# Mutating a nanobody against 6-carboxytetrahydropterin synthase

Our target is a bacterial 6-carboxytetrahydropterin synthase.

Target sequence: MVFKVYIRFVVGSDGQSPREMHGPFTEVEYLREQGLLAPYEEDIVSDIFAKFNQELPCPPWSSSHWPDDAISWFKVTAQYFVSEMYNLVALLNEHGIQVRVLKCDKLFKIFYEDEFQVVALDKRF

Starting nanobody, numbered sequentially along the chain: EVQLVESGGGLVQAGDSLRLSCTASGRTPNTDVMAWFRQAPGKEREFVSVIYILVDVTDYADSVRGRFSISADSAKNTVYLQMNSLKPEDTAVYYCAVIDARKLTPNITEEMVAHWGQGTQVTVSS

Here is the predicted structure of the unmutated complex.
């Protein structure tokens, strides 16, 4: 059986490049820089960021020759990380910031793959 | 602890439909991934269907694709398996399962299961 669904979380409007759209991590860092997180929110964010930093492999962006519009997607089986992203979504929603959850079952070209994620072109960018 | 109770099994004729239900009771924060398995007499338990509730994604074993449909009602903590165009080969005990999100791989196997239901018998006569 071959089952491939990919999940991406996007804040804001579509830009001209996929990399111009902000992810939840970037938006939470913006709130932190602006001093807008309550102390209990800071604790939640720190815990989630630590989990991602410790447990999610980092694709080799700096040493890659990927196109500018290559972007990362979670595999649907990465539910541990997807669940943590929904915790960030809930926090962002409390600040009036909407997050879109995109699903895709077909990617044009995969440049990197690990247990939890891919870096790929989708068919729209 | 989570307890899973299946219902809806029974004896039917080939071509009939049945709907199985699985209700989770107790605290259920880890029921984001739910699956159905089945075990026919003398065979190993096999994967039937999975639902990734947070993202509303479903998948099926090839033997049931197009005939079976999995769905969830989060307000009732219930997962359903709609079984259409039943065949004698579908005769089995059907088990509801909660999948451990940390163990997930693309091919769903029994070792990923955190909690099993007790099972409900489905018998399809020719």
């Amino acid at each position: 059986m071959v089952f491939k669904v990919y999940i991406r979380f996007v804040v804001g409007s579509d830009g001209q490049s996929p990399r111009e759209m902000h992810g939840p991590f970037t938006e939470v860092e913006y709130l932190r820089e602006q001093g807008l997180l309550a102390p209990y929110e800071e604790d939640i964010v720190s815990d989630i960021f630590a989990k991602f930093n410790q447990e999610l492999p980092c694709p080799p962006w700096s040493s890659s020759h990927w196109p500018d519009d290559a972007i990362s997607w979670f595999k649907v089986t990465a539910q541990y990380f997807v669940s943590e992203m929904y915790n960030l979504v809930a926090l962002l929603n409390e600040h009036g910031i909407q997050v879109r959850v995109l699903k895709c079952d077909k990617l044009f070209k995969i440049f990197y793959e690990d247990e939890f994620q891919v870096v790929a072109l989708d068919k729209r960018f | 602890e989570v307890q899973l109770v299946e219902s809806g099994g029974g004896l039917v004729q080939a071509g009939d439909s049945l709907r199985l239900s699985c209700t989770a009771s107790g605290r259920t924060p880890n029921t984001d991934v739910m699956a159905w398995f089945r075990q026919a007499p003398g065979k190993e338990r096999e994967f039937v269907s999975v639902i990734y509730i947070l993202v509303d994604v479903t998948d099926y074993a090839d033997s049931v694709r197009g005939r079976f449909s999995i769905s969830a009602d989060s307000a009732k903590n219930t997962v359903y398996l709609q079984m259409n165009s039943l065949k004698p080969e579908d005769t089995a005990v059907y088990y509801c399962a909660v999948i451990d999100a940390r163990k997930l791989t693309p091919n769903i196997t029994e070792e990923m299961v955190a909690h099993w239901g007790q099972g409900t018998q489905v018998t399809v006569s020719s």

Every structure here is predicted, and each mutation's effect is inferred from those predictions rather than measured.

## Round 1: L54→Y/D59→L/L104→Q

In the binder's CDR2, L54 rests against the target's S83 and Y86, making a backbone hydrogen bond to Y86, while D59 touches target F3. In CDR3, L104 lies against target T77 and Q79.

Honestly, this mutant looks like a large step backward in the prediction. No reliable binding pose emerges, so we cannot read its contacts or blame any one mutation.

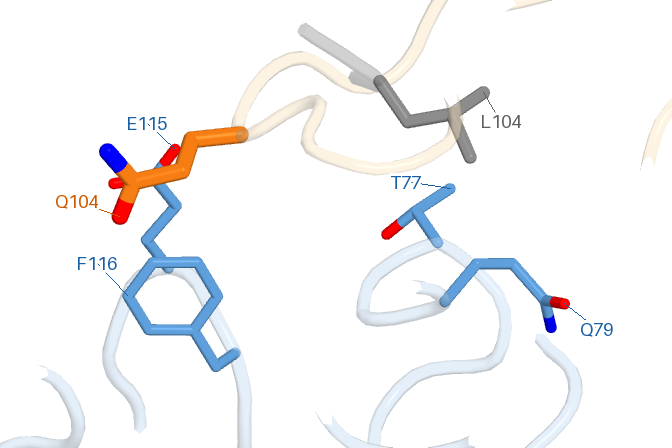
L104→Q near target T77, Q79, E115 and F116, overlaid on the earlier pose, with the old side chain gray, the new orange and target residues blue. In every panel, a dashed line is a polar contact in that particular model; some don't hold up in repeat predictions, and the text doesn't count them.

## Round 2: L54→Y/V55→L/D59→Y

Alongside L54 and D59, this changes the binder's V55, which touches target I7 and makes a backbone hydrogen bond to target K103.

The binder bearing these mutations is predicted to engage less tightly than the baseline. It sits differently, with L55 against target H22 and Y59 against target E29 and E33. Perhaps the original site cannot accommodate three larger side chains.

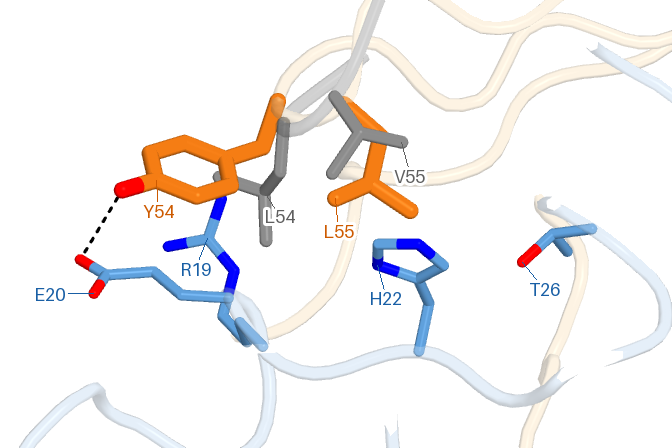
V55→L and L54→Y near target R19, E20, H22 and T26, with the old binder overlaid on the new pose.

## Round 3: A101→P

The binder's A101, in CDR3, leans on Q79 in a target helix.

The A101→P variant should, by prediction, bind more tightly, and it becomes our baseline. Proline keeps the same contact. Its ring restricts the backbone, so it may hold the loop in a shape suited to binding.

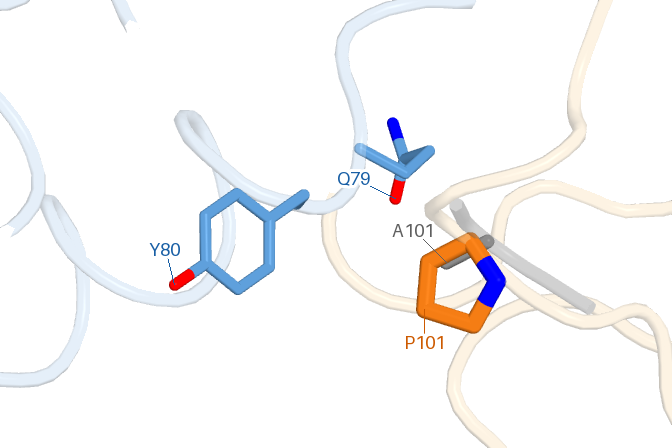
A101→P beside target Q79 and Y80.

## Round 4: L104→R

Back to the binder's L104, lying against target T77 and Q79.

Arginine is expected to leave this binder far less able to bind. It forms a salt bridge with target E115 and touches F116, while binder V55 picks up target Y86. But R104 abandons both of leucine's partners, and the new contacts apparently cannot compensate.

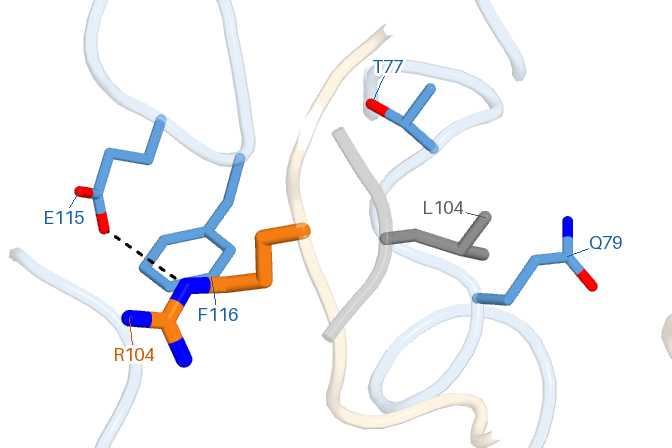
L104→R among target T77, Q79, E115 and F116.

## Round 5: L54→V/R102→Q/P106→S

Here L54 changes with two CDR3 residues. R102 forms a salt bridge with target E55, and both rests on and hydrogen-bonds to target Y80. P106 touches target V2.

Computationally, this binder compares very unfavorably with the baseline. V54 and Q102 still touch target Y86 and Y80, but both hydrogen bonds and the salt bridge disappear, and S106 only grazes target T77. Several losses probably add up.

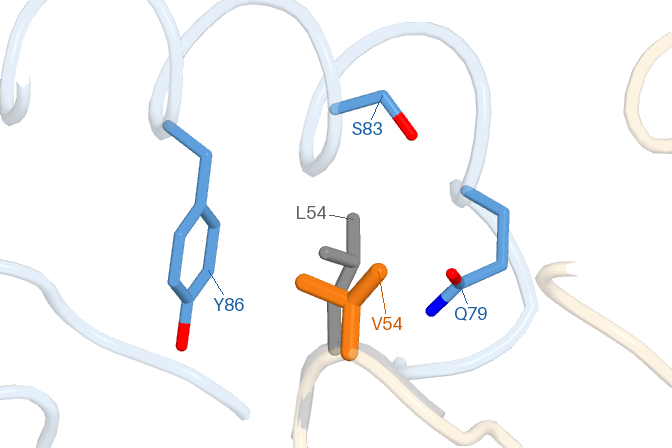
L54→V beside target Q79, S83 and Y86.

## Round 6: D32→E/L54→V/N107→P

Now L54 changes with two peripheral residues: D32 in CDR1 brushes target S83, and N107 in CDR3 brushes target M1 and V2.

The predicted effect on binding: strongly unfavorable. Without a dependable pose, the cause stays open, though L54→V is shared with the previous round.

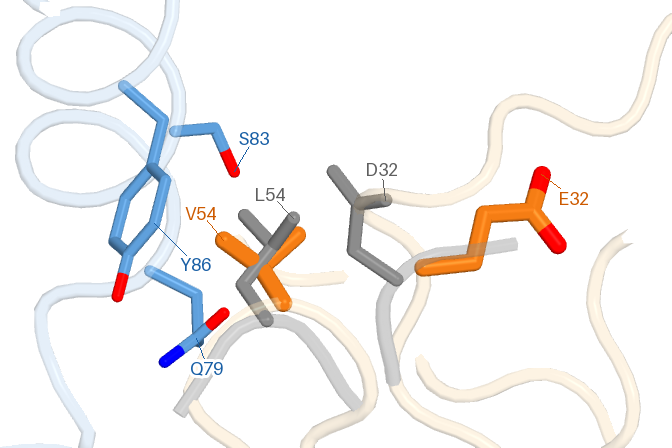
L54→V and D32→E near target Q79, S83 and Y86.

## Round 7: I53→K

The binder's I53 sits in CDR2 and has no consistent contact with the target.

Honestly, the modelled mutant looks like a step backward. Lysine finds no partner either, so contacts don't explain this. Isoleucine may help support the loop from within.

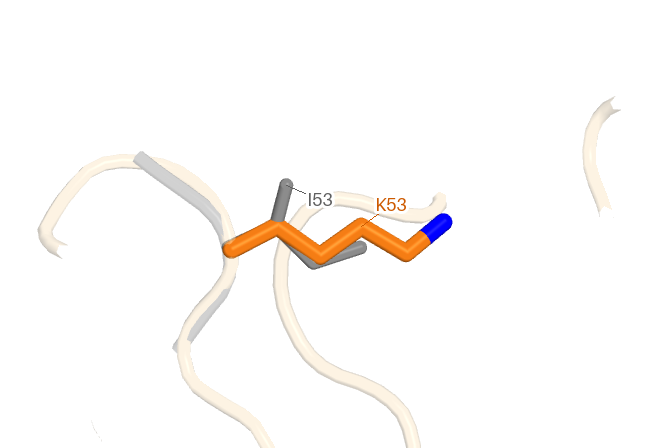
I53→K, with no target residue close enough to draw.

## Round 8: P106→L

The binder's P106 touches V2, near the start of the target chain.

The binder bearing P106→L is predicted to engage about as tightly as the baseline, which we keep. Leucine reaches target V2, K4 and T77, while binder D59 loses target F3. Extra nonpolar bulk here seems to bring no net benefit.

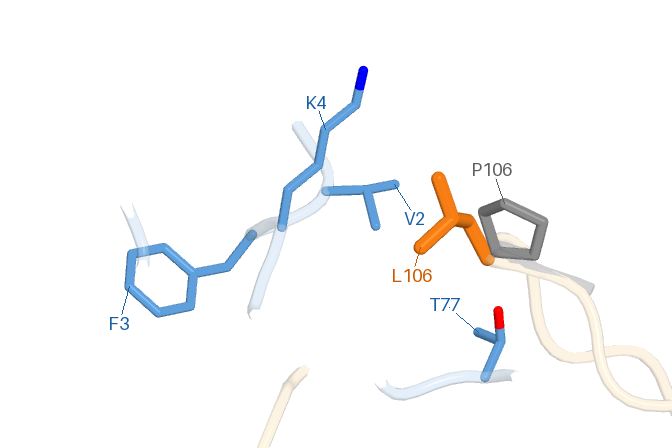
P106→L among target V2, F3, K4 and T77.

## Round 9: D59→P

Now take D59 alone, the CDR2 residue resting on target F3.

We should expect this variant to bind less tightly than the baseline. The F3 contact survives, so the cost may lie in the backbone, where proline restricts geometry and removes a hydrogen-bond donor.

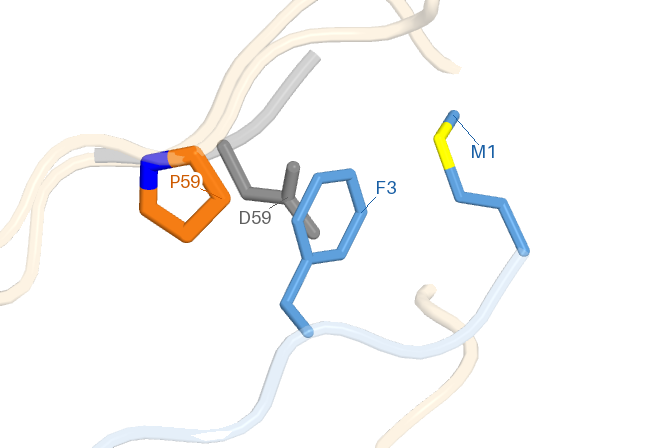
D59→P beside target M1 and F3.

## Round 10: L54→I

This swaps the binder's leucine against target S83 and Y86 for its isomer.

Isoleucine is predicted to leave the binder less able to bind. It keeps both neighbors and adds target V82, and binder V55 gains target Y86. Yet two backbone hydrogen bonds vanish: position 54 to target Y86, and binder D56 to target K103. Branching nearer the backbone may nudge the loop out of alignment.

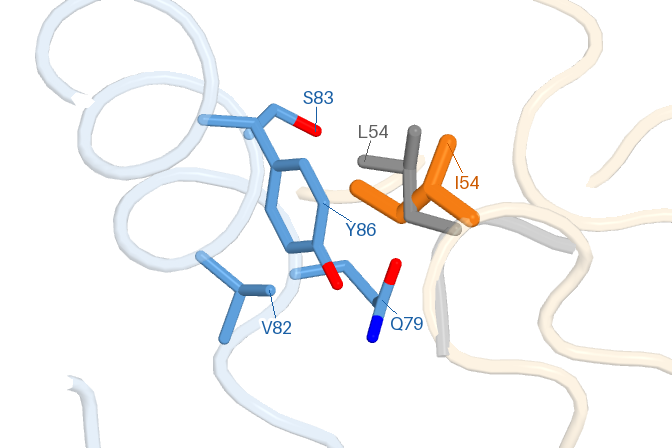
L54→I among target Q79, V82, S83 and Y86.

## Round 11: V55→T/P106→T/N107→L

The binder's V55 meets I7 and K103 on the target's strands. In CDR3, P106 touches target V2, and N107 skims target M1 and V2.

Computationally, this binder fares far worse than the baseline. T55 keeps valine's contacts and adds target Y86, L107 settles on target M1, and T106 makes only glancing contact. Binder D56 loses its hydrogen bond to target K103, which may contribute, but we cannot separate the mutations.

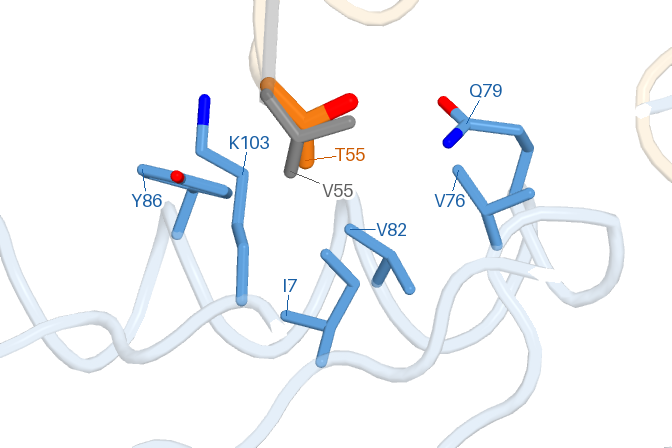
V55→T with nearby target residues, including I7, Y86 and K103.

## Round 12: L54→M

Here flexible methionine replaces the binder's leucine against target S83 and Y86.

The predicted effect: unfavorable. M54 touches Y86 but loses S83, and although binder V55 gains target Y86, the same two hydrogen bonds go as with isoleucine. Methionine is unbranched, so branching cannot be the whole story. Leucine's particular shape probably positions this loop.

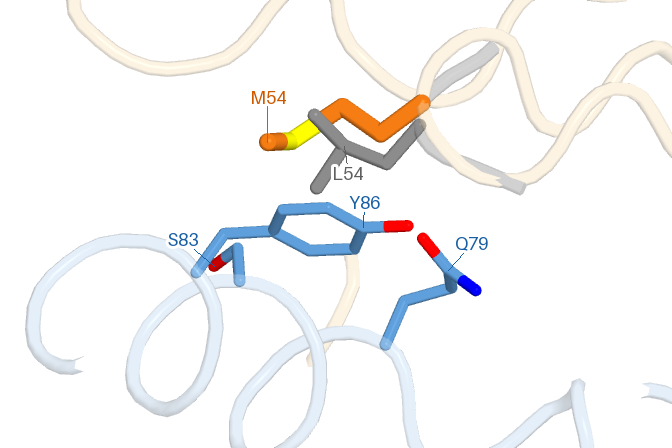
L54→M beside target Q79, S83 and Y86.

## Round 13: R102→D

This reverses the charge of the binder's R102, the partner of target E55 and Y80.

Frankly, the prediction looks like a step backward. Aspartate makes no lasting contact, and binder P101 loses target Q79. A short, negative side chain presumably can neither cover Y80 nor pair with E55.

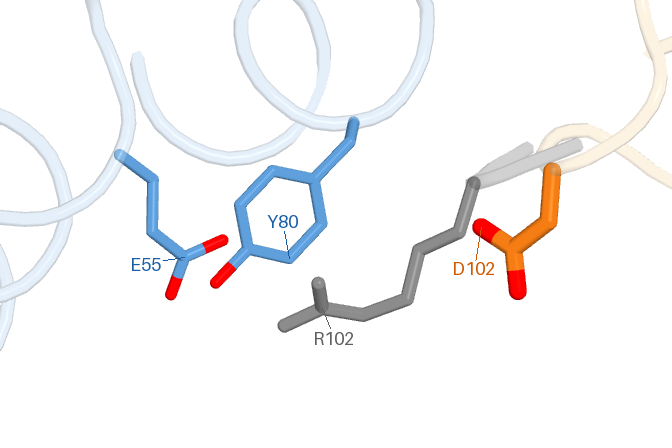
R102→D with target E55 and Y80.

## Round 14: P29→S/P106→D/A114→L

The binder's P106 touches target V2, while P29 in CDR1 and A114 in CDR3 have no regular target partners.

The binder bearing all three is predicted to engage more tightly, and becomes the baseline. D106 forms a salt bridge with target K4, although binder D59 loses target F3. S29 and L114 stay off the interface, so the charge pair is a plausible explanation, but it is never tested alone.

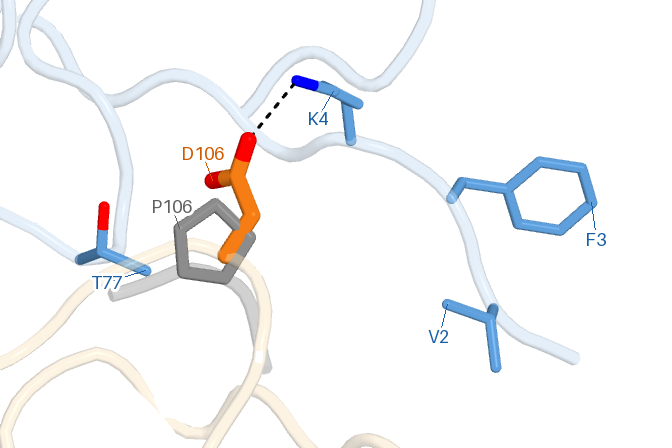
P106→D among target V2, F3, K4 and T77.

## Round 15: T31→M/I99→V/L104→V

The binder's L104 lies against target T77 and Q79. Neither T31 in CDR1 nor I99 in CDR3 consistently touches the target.

This variant should, by prediction, bind less tightly than the baseline. V104 keeps T77 but loses Q79, and the other two remain out of contact. The cost could come from that loss or from altered loop support.

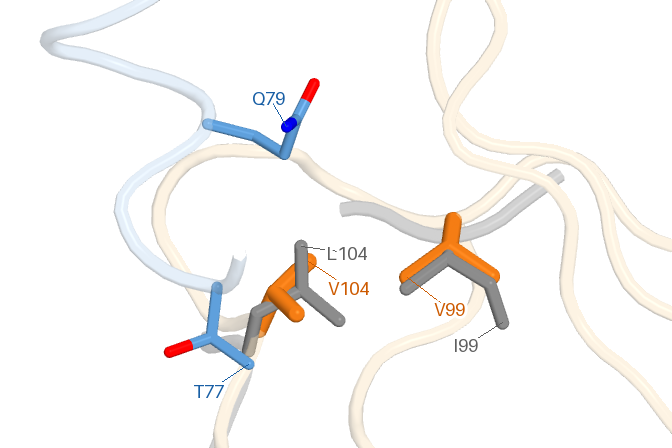
L104→V and I99→V with target T77 and Q79.

## Round 16: L104→V/E110→D/M112→A

Again valine replaces the leucine against target T77 and Q79, now with mutations at CDR3's E110 and M112, which lack steady target partners.

This variant is expected to be better able to bind, and becomes the baseline. V104 keeps both contacts, and binder P101 gains a backbone-to-backbone hydrogen bond with target Y80. D110 and A112 stay off the target but may let CDR3 settle differently. Notice that L104→V accompanies opposite outcomes, so its context seems to matter.

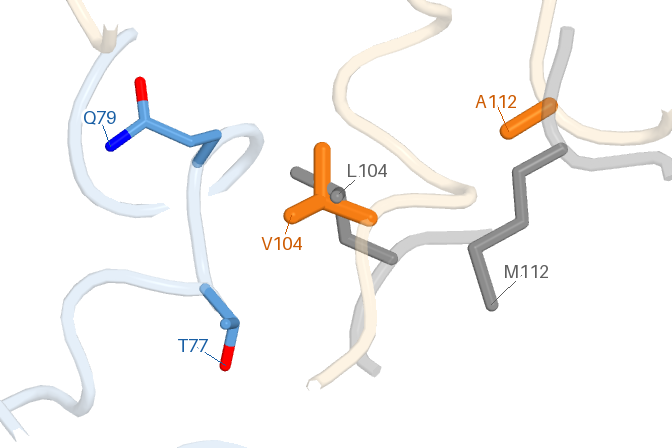
L104→V and M112→A with target T77 and Q79.

## Round 17: Y52→R/D59→S/P101→S

In CDR2, Y52 lies against target V76 and Q79, and D59 now just grazes target V2. Binder P101 touches target Q79 and hydrogen-bonds to Y80.

Computationally, this binder compares very unfavorably with the baseline, and no trustworthy pose emerges. Losing an aromatic ring and a rigid proline around target Q79 could explain it, but we cannot assign individual blame.

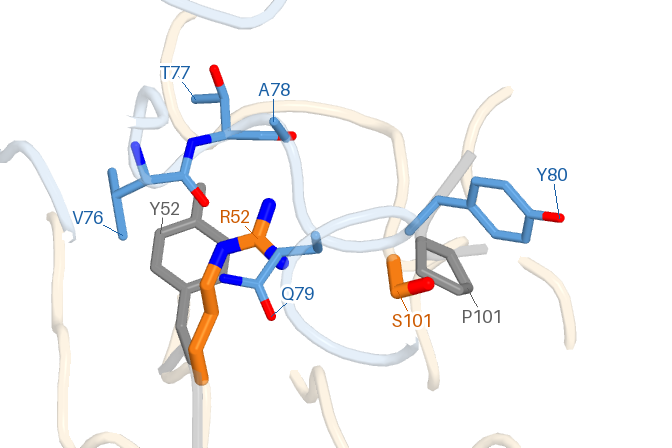
Y52→R and P101→S near target V76, T77, A78, Q79 and Y80, overlaid on the earlier pose.

## What this target wants

Our best design comes from round 16 and carries P29→S/A101→P/L104→V/P106→D/E110→D/M112→A/A114→L. It is predicted to bind far better than the starting nanobody, with a confidently modelled interface.

Final sequence: EVQLVESGGGLVQAGDSLRLSCTASGRTSNTDVMAWFRQAPGKEREFVSVIYILVDVTDYADSVRGRFSISADSAKNTVYLQMNSLKPEDTAVYYCAVIDPRKVTDNITDEAVLHWGQGTQVTVSS

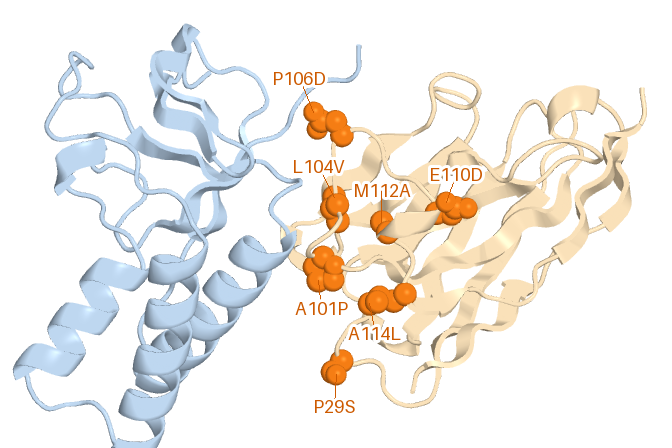
The final complex, with the target pale blue, the binder pale orange and side chains that differ from the start as orange spheres.

So what do the predictions favor? In CDR2, they favor leucine at 54 against target S83 and Y86, with backbone hydrogen bonds to target Y86 and, from binder V55 and D56, to target K103. The best design also keeps aromatic Y52 and small, nonpolar V55 and V57 over the target's V5, I7 and V76.

In CDR3, they favor proline at 101 and a nonpolar residue at 104, joining binder V33 and Y52 around target Q79. Arginine at 102 suits target E55 and Y80, and aspartate at 106 probably helps by pairing with target K4.

They discourage even conservative replacements of binder L54, along with lysine at 53, proline at 59, aspartate at 102 and arginine at 104. Above all, they favor keeping the existing hydrogen bonds and loop geometry over simply touching more of the target.